The starting design is a nanobody (VHH) of 113 residues, and its target is a glutaredoxin. The model finds no dependable way to seat it on the target, so there is no interface to describe at the outset. All structures and outcomes here come from computation, and none is measured in an experiment.

Target sequence: METIDKIKQQIAENTILLYMKGSPKLPSCGFSSQASQALMACGEKFAYVDILQNPDIRAELPKYAQWPTFPQLWVEGELIGGCDIILEMFQKGELQPLIKEAAARNEGDAE

Starting binder: QVQLVESGGGLVQPGRSLRLSCAASGYDSSKRLMAWYRQAPGKQRELVASINRFGYTKYADSVKGRFTISRDNGKNTVYLQMNSLKPEDTAVYYCNVASTEYWGQGTQVTVSS

Predicted complex (target, then binder):
Amino acid sequence: METIDKIKQQIAENTILLYMKGSPKLPSCGFSSQASQALMACGEKFAYVDILQNPDIRAELPKYAQWPTFPQLWVEGELIGGCDIILEMFQKGELQPLIKEAAARNEGDAE
Amino acid sequence: QVQLVESGGGLVQPGRSLRLSCAASGYDSSKRLMAWYRQAPGKQRELVASINRFGYTKYADSVKGRFTISRDNGKNTVYLQMNSLKPEDTAVYYCNVASTEYWGQGTQVTVSS
Repeated sequence: METIDKIKQQIAENTILLYMKGSPKLPSCGFSSQASQALMACGEKFAYVDILQNPDIRAELPKYAQWPTFPQLWVEGELIGGCDIILEMFQKGELQPLIKEAAARNEGDAE
Repeated sequence: QVQLVESGGGLVQPGRSLRLSCAASGYDSSKRLMAWYRQAPGKQRELVASINRFGYTKYADSVKGRFTISRDNGKNTVYLQMNSLKPEDTAVYYCNVASTEYWGQGTQVTVSS
């Protein structure tokens, strides 16, 4: 499977997906730590990919996403932004509704 | 078919302004992160500005305070207002839909005295 196909599959299969350095429990940089903490505070489950353990994804995702840095938050197949945008949305009270609505659509989408 | 058409480029003197437009057709860009990139001769294409579907923006350090990205979802169009232009801003400017292969053909911006 080509790296680009793996990335597309991850984004399609995971309603809320964070590409980060390390894991939410053990983040490896301050940006990934802040982004994952903000996302955890939203109170919904999310998937993550540790790009330090996935060097092929680390190399290819910035090209695919047209977004040069990590972390990257993807929701319902769409790139939301990186650490600075995640934190700004969280501080303005806009991140949590986004996350909860996406989670609710994923669980209750019978239509 | 998806098309992205950049416009608004030209030759201007340093310190002047230009407004670039990127009109999308065959594709609803309103729920996507949209970006402007630029490529000067002999250099790699670089991110200039991006805007997500909620209006949150990110800028390259070299353009912060001078360039403003915006979008008009009713017109399916993204803009780049470029103020206080410098010779270093000379490049072909491209718009792009994030996580897609869709790029416009570009619009040339030349800043010279």

Residues are numbered sequentially along each chain, not by an antibody scheme. Every substitution is in the binder, and each trial is compared with the template, the best design up to that point.

### Trial 1: K31Y/R53N/F54Q

With K31Y/R53N/F54Q introduced, the binder's predicted affinity for the target falls. The substitutions remove a positive charge from each of CDR1 and CDR2, and trade the aromatic Phe54 for a polar amide. Neither design has a reliable pose, so contacts cannot explain the loss.

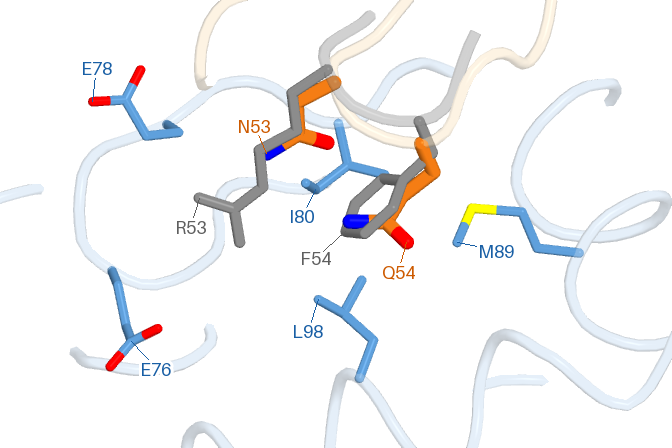
F54Q and R53N with the target's Glu78, Ile80, Met89 and Leu98; in all close-ups the old side chain is gray, the new one orange and target residues blue. Only one of the repeated predictions is pictured each time, with dashes for its possible hydrogen bonds; the text goes by what most predictions agree on, which may be fewer bonds.

### Trial 2: S99N

With S99N, the binder is predicted to hold the target less firmly. A small hydroxyl in CDR3 becomes a larger amide, but the binder's placement stays uncertain and offers no structural reason.

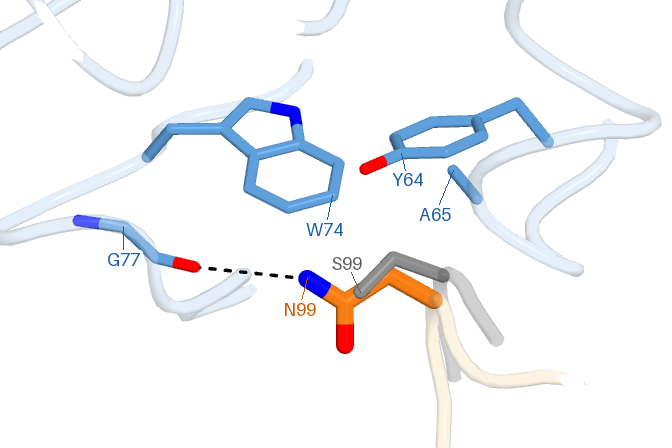
S99N with the target's Tyr64, Ala65, Trp74 and Gly77.

### Trial 3: Y56R

As a result of Y56R, computed affinity is lost. This CDR2 position exchanges a flat aromatic ring for a flexible, charged chain. There are still no trustworthy contacts to compare.

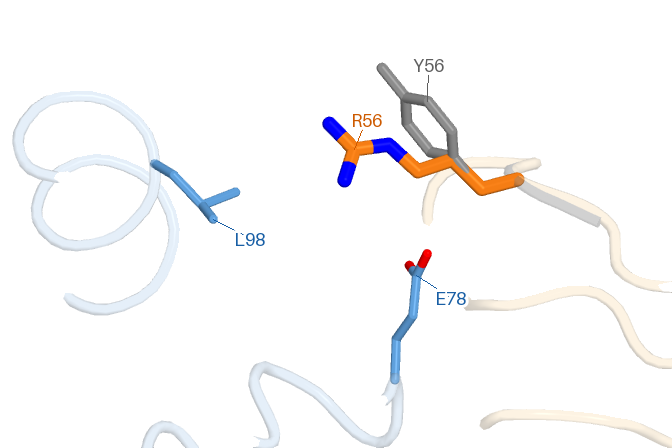
Y56R with the target's Glu78 and Leu98, the old binder laid onto the new pose.

### Trial 4: K58M/N96L/T100L

All told, the K58M/N96L/T100L variant is expected to bind about as well as the template. One polar side chain in CDR2 and two in CDR3 turn hydrophobic, yet no definite pose emerges. The starting design remains the template.

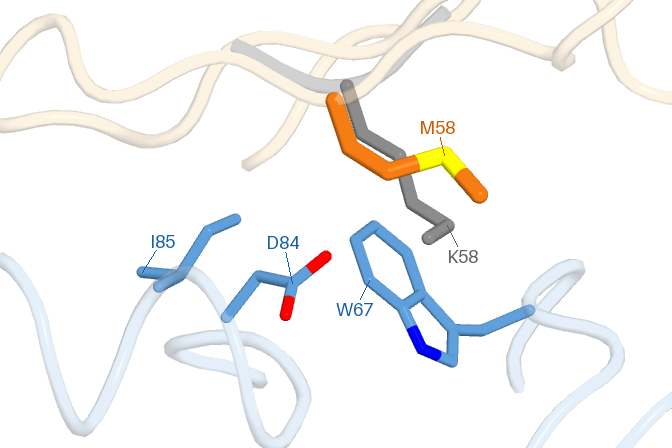
K58M with the target's Trp67, Asp84 and Ile85.

### Trial 5: N52M/R53K/Y56I

Following N52M/R53K/Y56I, the modelled complex is less stable. CDR2 loses an amide and an aromatic ring to nonpolar chains, while position 53 stays positive. With the pose still unresolved, the cause is unclear.

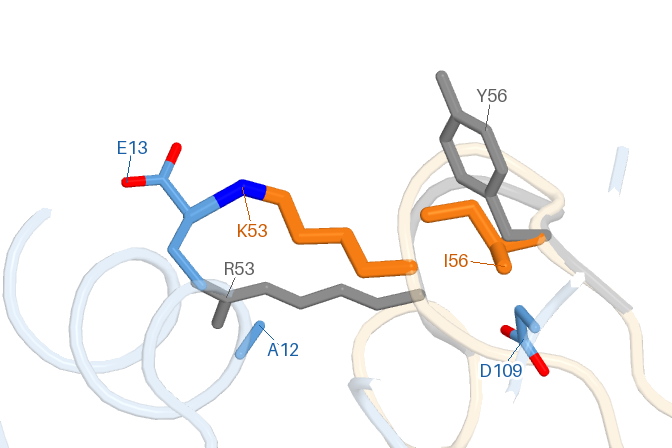
Y56I and R53K with the target's Ala12, Glu13 and Asp109, the old binder laid onto the new pose.

### Trial 6: R32K/T57M/K58H

The R32K/T57M/K58H variant, set against the template, is predicted to be a far stronger binder. It becomes the new template, and for the first time the model places the binder with confidence.

In CDR1, Lys32 forms a salt bridge with Glu78 on a target strand. In CDR2, His58 lies against the target's Trp67 and Asp84 and hydrogen-bonds to the latter, while Met57 only grazes the target's Asp84 and Ile85. Histidine plausibly suits its site by offering both a flat ring for the tryptophan and a hydrogen-bond donor for the carboxylate. Since the three substitutions arrive together, none can claim the gain alone.

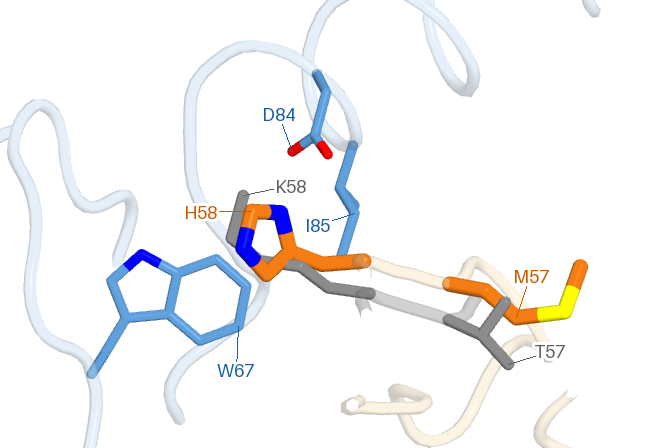
K58H and T57M with the target's Trp67, Asp84 and Ile85.

### Trial 7: F54I/N96S/S99W

With F54I/N96S/S99W introduced, predicted affinity falls. In the template, Phe54 of CDR2 rests on the target's helical Met89 and Leu98. In CDR3, Ser99 sits against the target's Trp74, and Asn96 brushes its Gln66. The variant has no settled pose. Isoleucine may cover the hydrophobic pair less well, or tryptophan may be too large for the serine's place, but the trial cannot separate these effects.

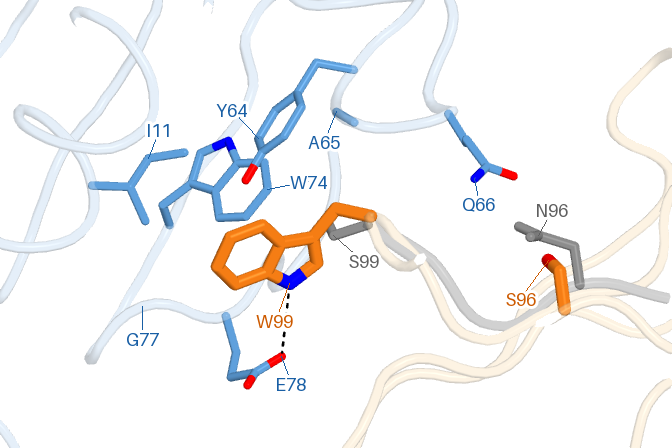
S99W and N96S with the target's Ala65, Gln66 and Trp74, among others.

### Trial 8: F54E/Y56K/A98L

With F54E/Y56K/A98L, the binder is predicted to hold the target far less firmly, and its pose becomes uncertain. The template's Tyr56 lies across the target's helical Ile85, Glu88, Met89, Lys92 and Glu94, hydrogen-bonding to Glu94. Ala98 in CDR3 has only a glancing contact with the target's Ala65.

Charges now replace both CDR2 rings. Burying a charge against nonpolar side chains is costly, which is a likely explanation, though the bulkier Leu98 in the binder may contribute.

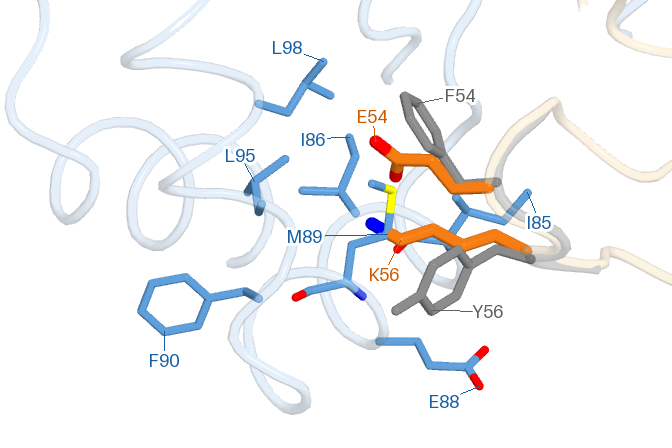
Y56K and F54E with the target's Ile85, Glu88, Met89 and Leu98, the variant laid onto the earlier design's pose.

### Trial 9: L33I/F54N/Y56L

As a result of L33I/F54N/Y56L, much of the computed affinity is lost. The template's Leu33, in CDR1, contacts the target's Trp67 and Leu79. Here it becomes a β-branched isomer, both CDR2 rings are removed, and the model can no longer place the binder. No charge is added this time, so losing the rings may be harmful in itself, although L33I could share the blame.

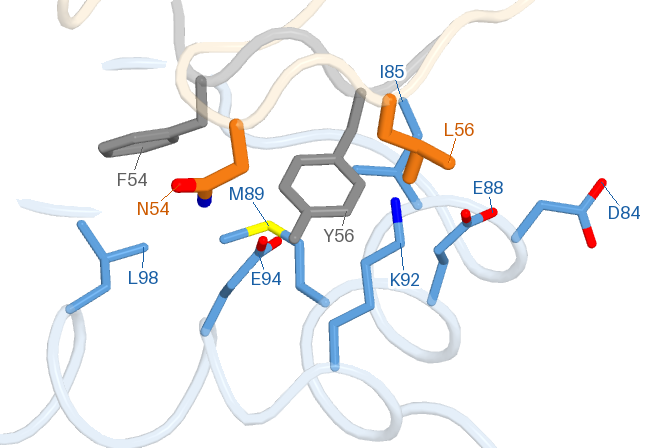
Y56L and F54N with the target's Ile85, Met89, Glu94 and Leu98, among others.

### Trial 10: S50W

All told, the S50W variant is expected to bind more weakly. Ser50 in CDR2 only skims the target's Trp67, whereas tryptophan reaches Trp67, Leu79, Gly81 and Ile85. Meanwhile, the binder's Leu33 loses contact with Trp67, and its His58 no longer packs against Asp84. The large ring appears to crowd out its neighbours: a residue can gain contacts while the interface as a whole suffers.

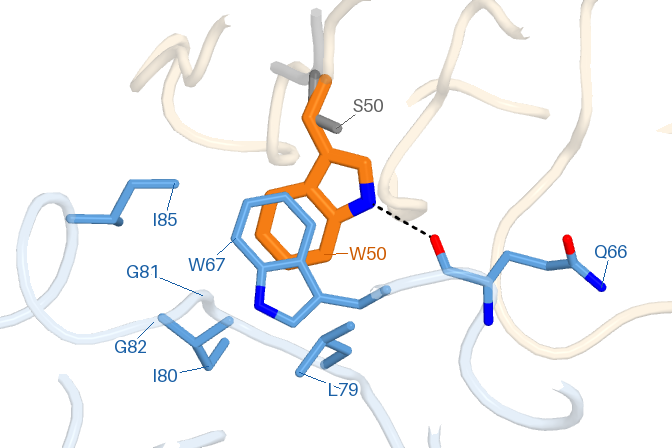
S50W with the target's Trp67, Leu79, Gly81 and Ile85, among others.

### Trial 11: L33M

Following L33M, the modelled complex is more stable, and the substitution joins the template. Methionine touches the same target residues as leucine, Trp67 and Leu79, so new partners do not explain the gain. Its unbranched, flexible chain may simply fit this hydrophobic spot more closely.

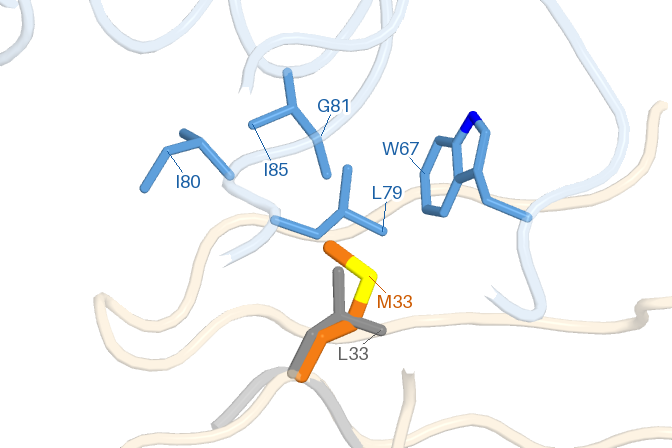
L33M with the target's Trp67, Leu79, Ile80, Gly81 and Ile85.

### Trial 12: H58Y

The H58Y variant, set against the template, is predicted to be a far weaker binder. Tyrosine keeps the contact with the target's Trp67 but loses both the packing and the hydrogen bond with its Asp84. A ring alone is evidently insufficient. Tyrosine can donate a hydrogen bond too, but its hydroxyl sits farther from the backbone, probably in the wrong place for this carboxylate.

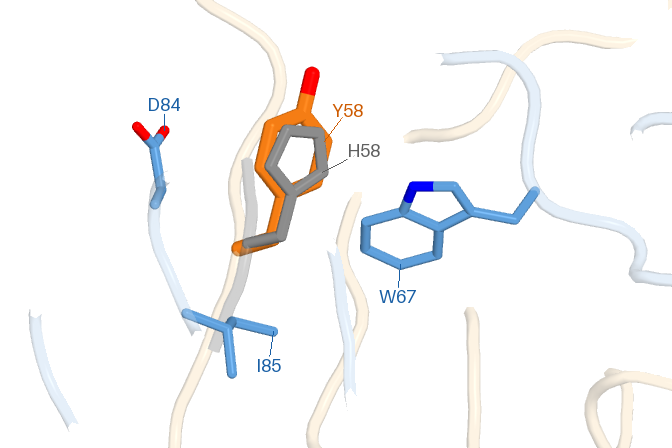
H58Y with the target's Trp67, Asp84 and Ile85.

### Trial 13: E101G

With E101G introduced, predicted affinity rises sharply, and this variant becomes the template. Glu101 in CDR3 has no lasting contact with the target, whereas Gly101 hydrogen-bonds through its backbone to Gln66 in a target loop. The backbone of the binder's Ser99 also gains a bond to Gln66, and framework Leu47 meets the target's Trp67.

Glycine allows backbone conformations that other residues resist, and may let CDR3 settle around Gln66. Removing a negative charge could also help against an acidic target.

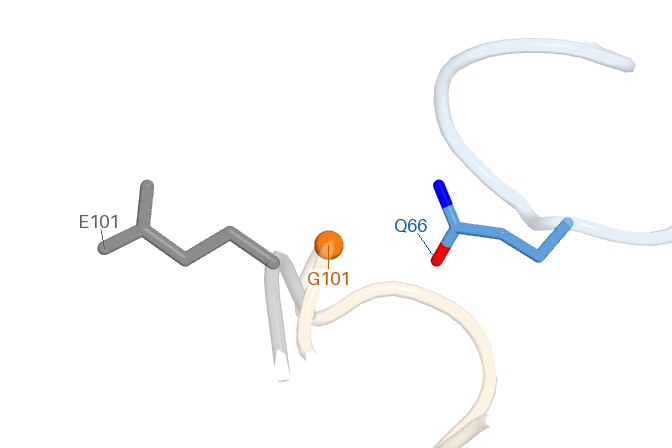
E101G with the target's Gln66.

### Trial 14: K32Q

With K32Q, the binder is predicted to hold the target far less firmly. Neutral glutamine cannot keep the salt bridge to the target's Glu78 and hardly reaches that residue. Elsewhere, the binder's Leu47 and His58 lose their packing on the target's Trp67 and Ile85, respectively, and its Ser99 loses a backbone-to-backbone hydrogen bond with the target's Ala65.

The salt bridge thus seems to steady the whole pose. Charge is not the entire story, however, since the starting design has arginine here and no defined pose.

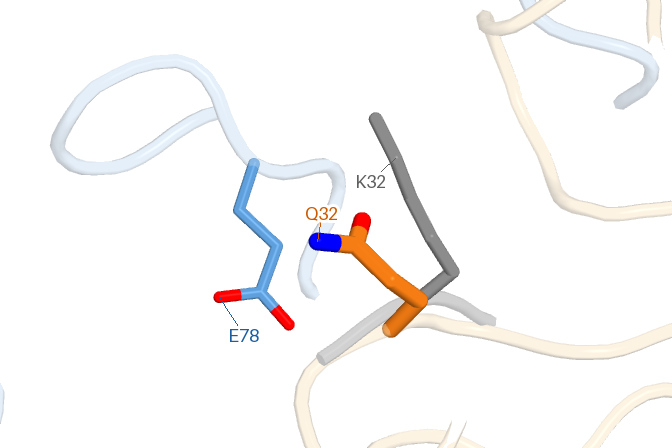
K32Q with the target's Glu78.

### Trial 15: Y59R

As a result of Y59R, computed affinity is neither appreciably gained nor lost, and the template keeps Tyr59. Both side chains at this CDR2 position make only marginal contact with the target's Asp84, and arginine forms no salt bridge. A positive charge probably helps only when it is well placed. The binder's Leu47 leaves the target's Trp67 at little apparent cost.

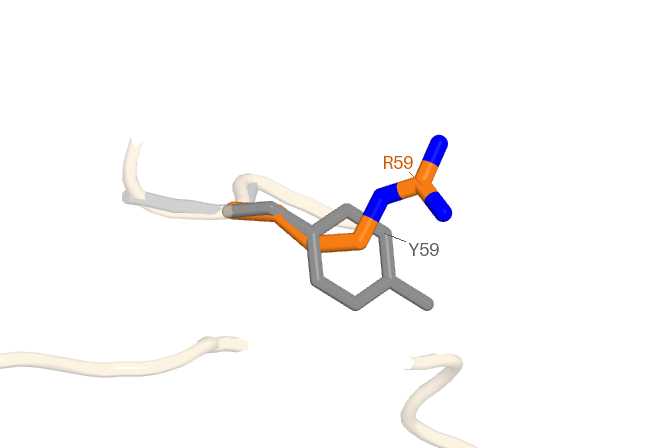
Y59R, with no target residue close enough to be drawn.

### Trial 16: Y56W

All told, the Y56W variant is expected to bind much more weakly. Tryptophan covers the same target residues as the template's tyrosine (Ile85, Glu88, Met89 and Glu94) and adds Lys92, but the hydrogen bond to Glu94 disappears. The binder's Phe54 loses the target's Met89 and picks up Ile80, its Ser99 picks up Tyr64, and its Leu47 loses Trp67. The larger ring seems both to give up a useful polar bond and to shift the surrounding fit.

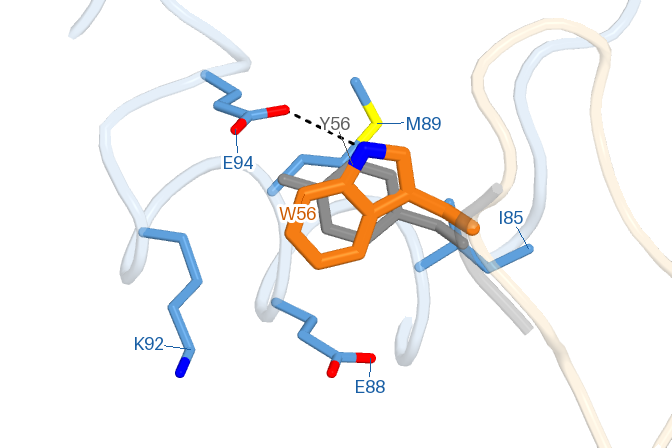
Y56W with the target's Ile85, Glu88, Met89, Lys92 and Glu94.

### Trial 17: M57T

Following M57T, the modelled complex is about equally stable, so the template retains Met57. Methionine grazes the target's Asp84, Ile85 and Glu88, and threonine grazes the first two. The contact between the binder's Leu47 and the target's Trp67 again proves dispensable. Because this substitution restores the starting residue, it suggests that the gain in trial 6 owes more to R32K, K58H or both.

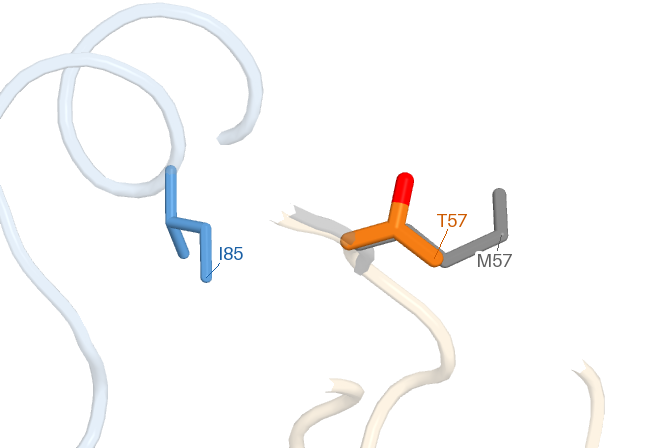
M57T with the target's Ile85.

### Trial 18: Y56I

The Y56I variant, set against the template, is predicted to be a far weaker binder, and the model loses confidence in the pose. Isoleucine has neither the broad ring that covers the target's Ile85 and Met89 nor the hydroxyl that bonds to its Glu94. Together with Y56W, this suggests that the site needs tyrosine's particular pairing of shape and hydrogen bonding.

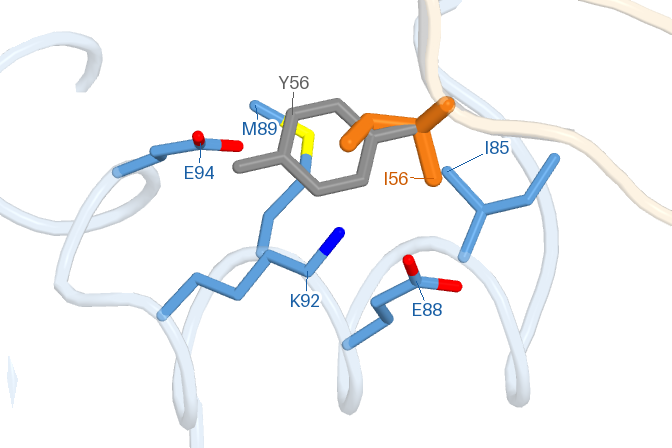
Y56I with the target's Ile85, Glu88, Met89, Lys92 and Glu94.

### The resulting design

The best design overall is the template from trial 13, carrying R32K/L33M/T57M/K58H/E101G. It has a confidently modelled interface and is predicted to bind far more strongly than the starting design.

Final binder: QVQLVESGGGLVQPGRSLRLSCAASGYDSSKKMMAWYRQAPGKQRELVASINRFGYMHYADSVKGRFTISRDNGKNTVYLQMNSLKPEDTAVYYCNVASTGYWGQGTQVTVSS

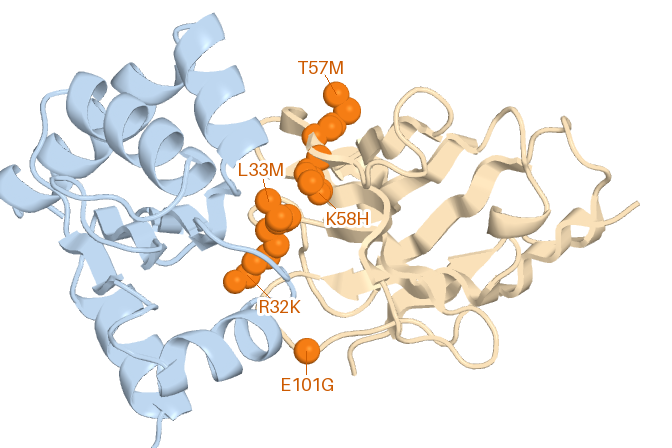
The whole final complex, with the target pale blue, the binder pale orange and the side chains that differ from the start as orange spheres.

### What this target wants

In CDR1, the predictions favor lysine at position 32 to pair with the target's Glu78, and a flexible hydrophobic methionine at 33 against its Trp67 and Leu79. In CDR2, they favor tyrosine at 56, lying on the target's helical surface and bonding to Glu94, and histidine at 58, spanning Trp67, Asp84 and Ile85. Phe54, on the target's Met89 and Leu98, also looks worth keeping, although it is never changed alone.

In CDR3, they favor a small serine at 99 and glycine at 101. The backbone of binder residues 99 to 101 hydrogen-bonds to the target's Gln66, while framework Tyr37 bonds to that residue's backbone and framework Trp103 packs against it.

Positions 57 and 59 tolerate the alternatives tried. The predictions argue against neutralizing Lys32, replacing Tyr56, or putting larger rings at 50 or 58, where added bulk comes at the expense of existing contacts.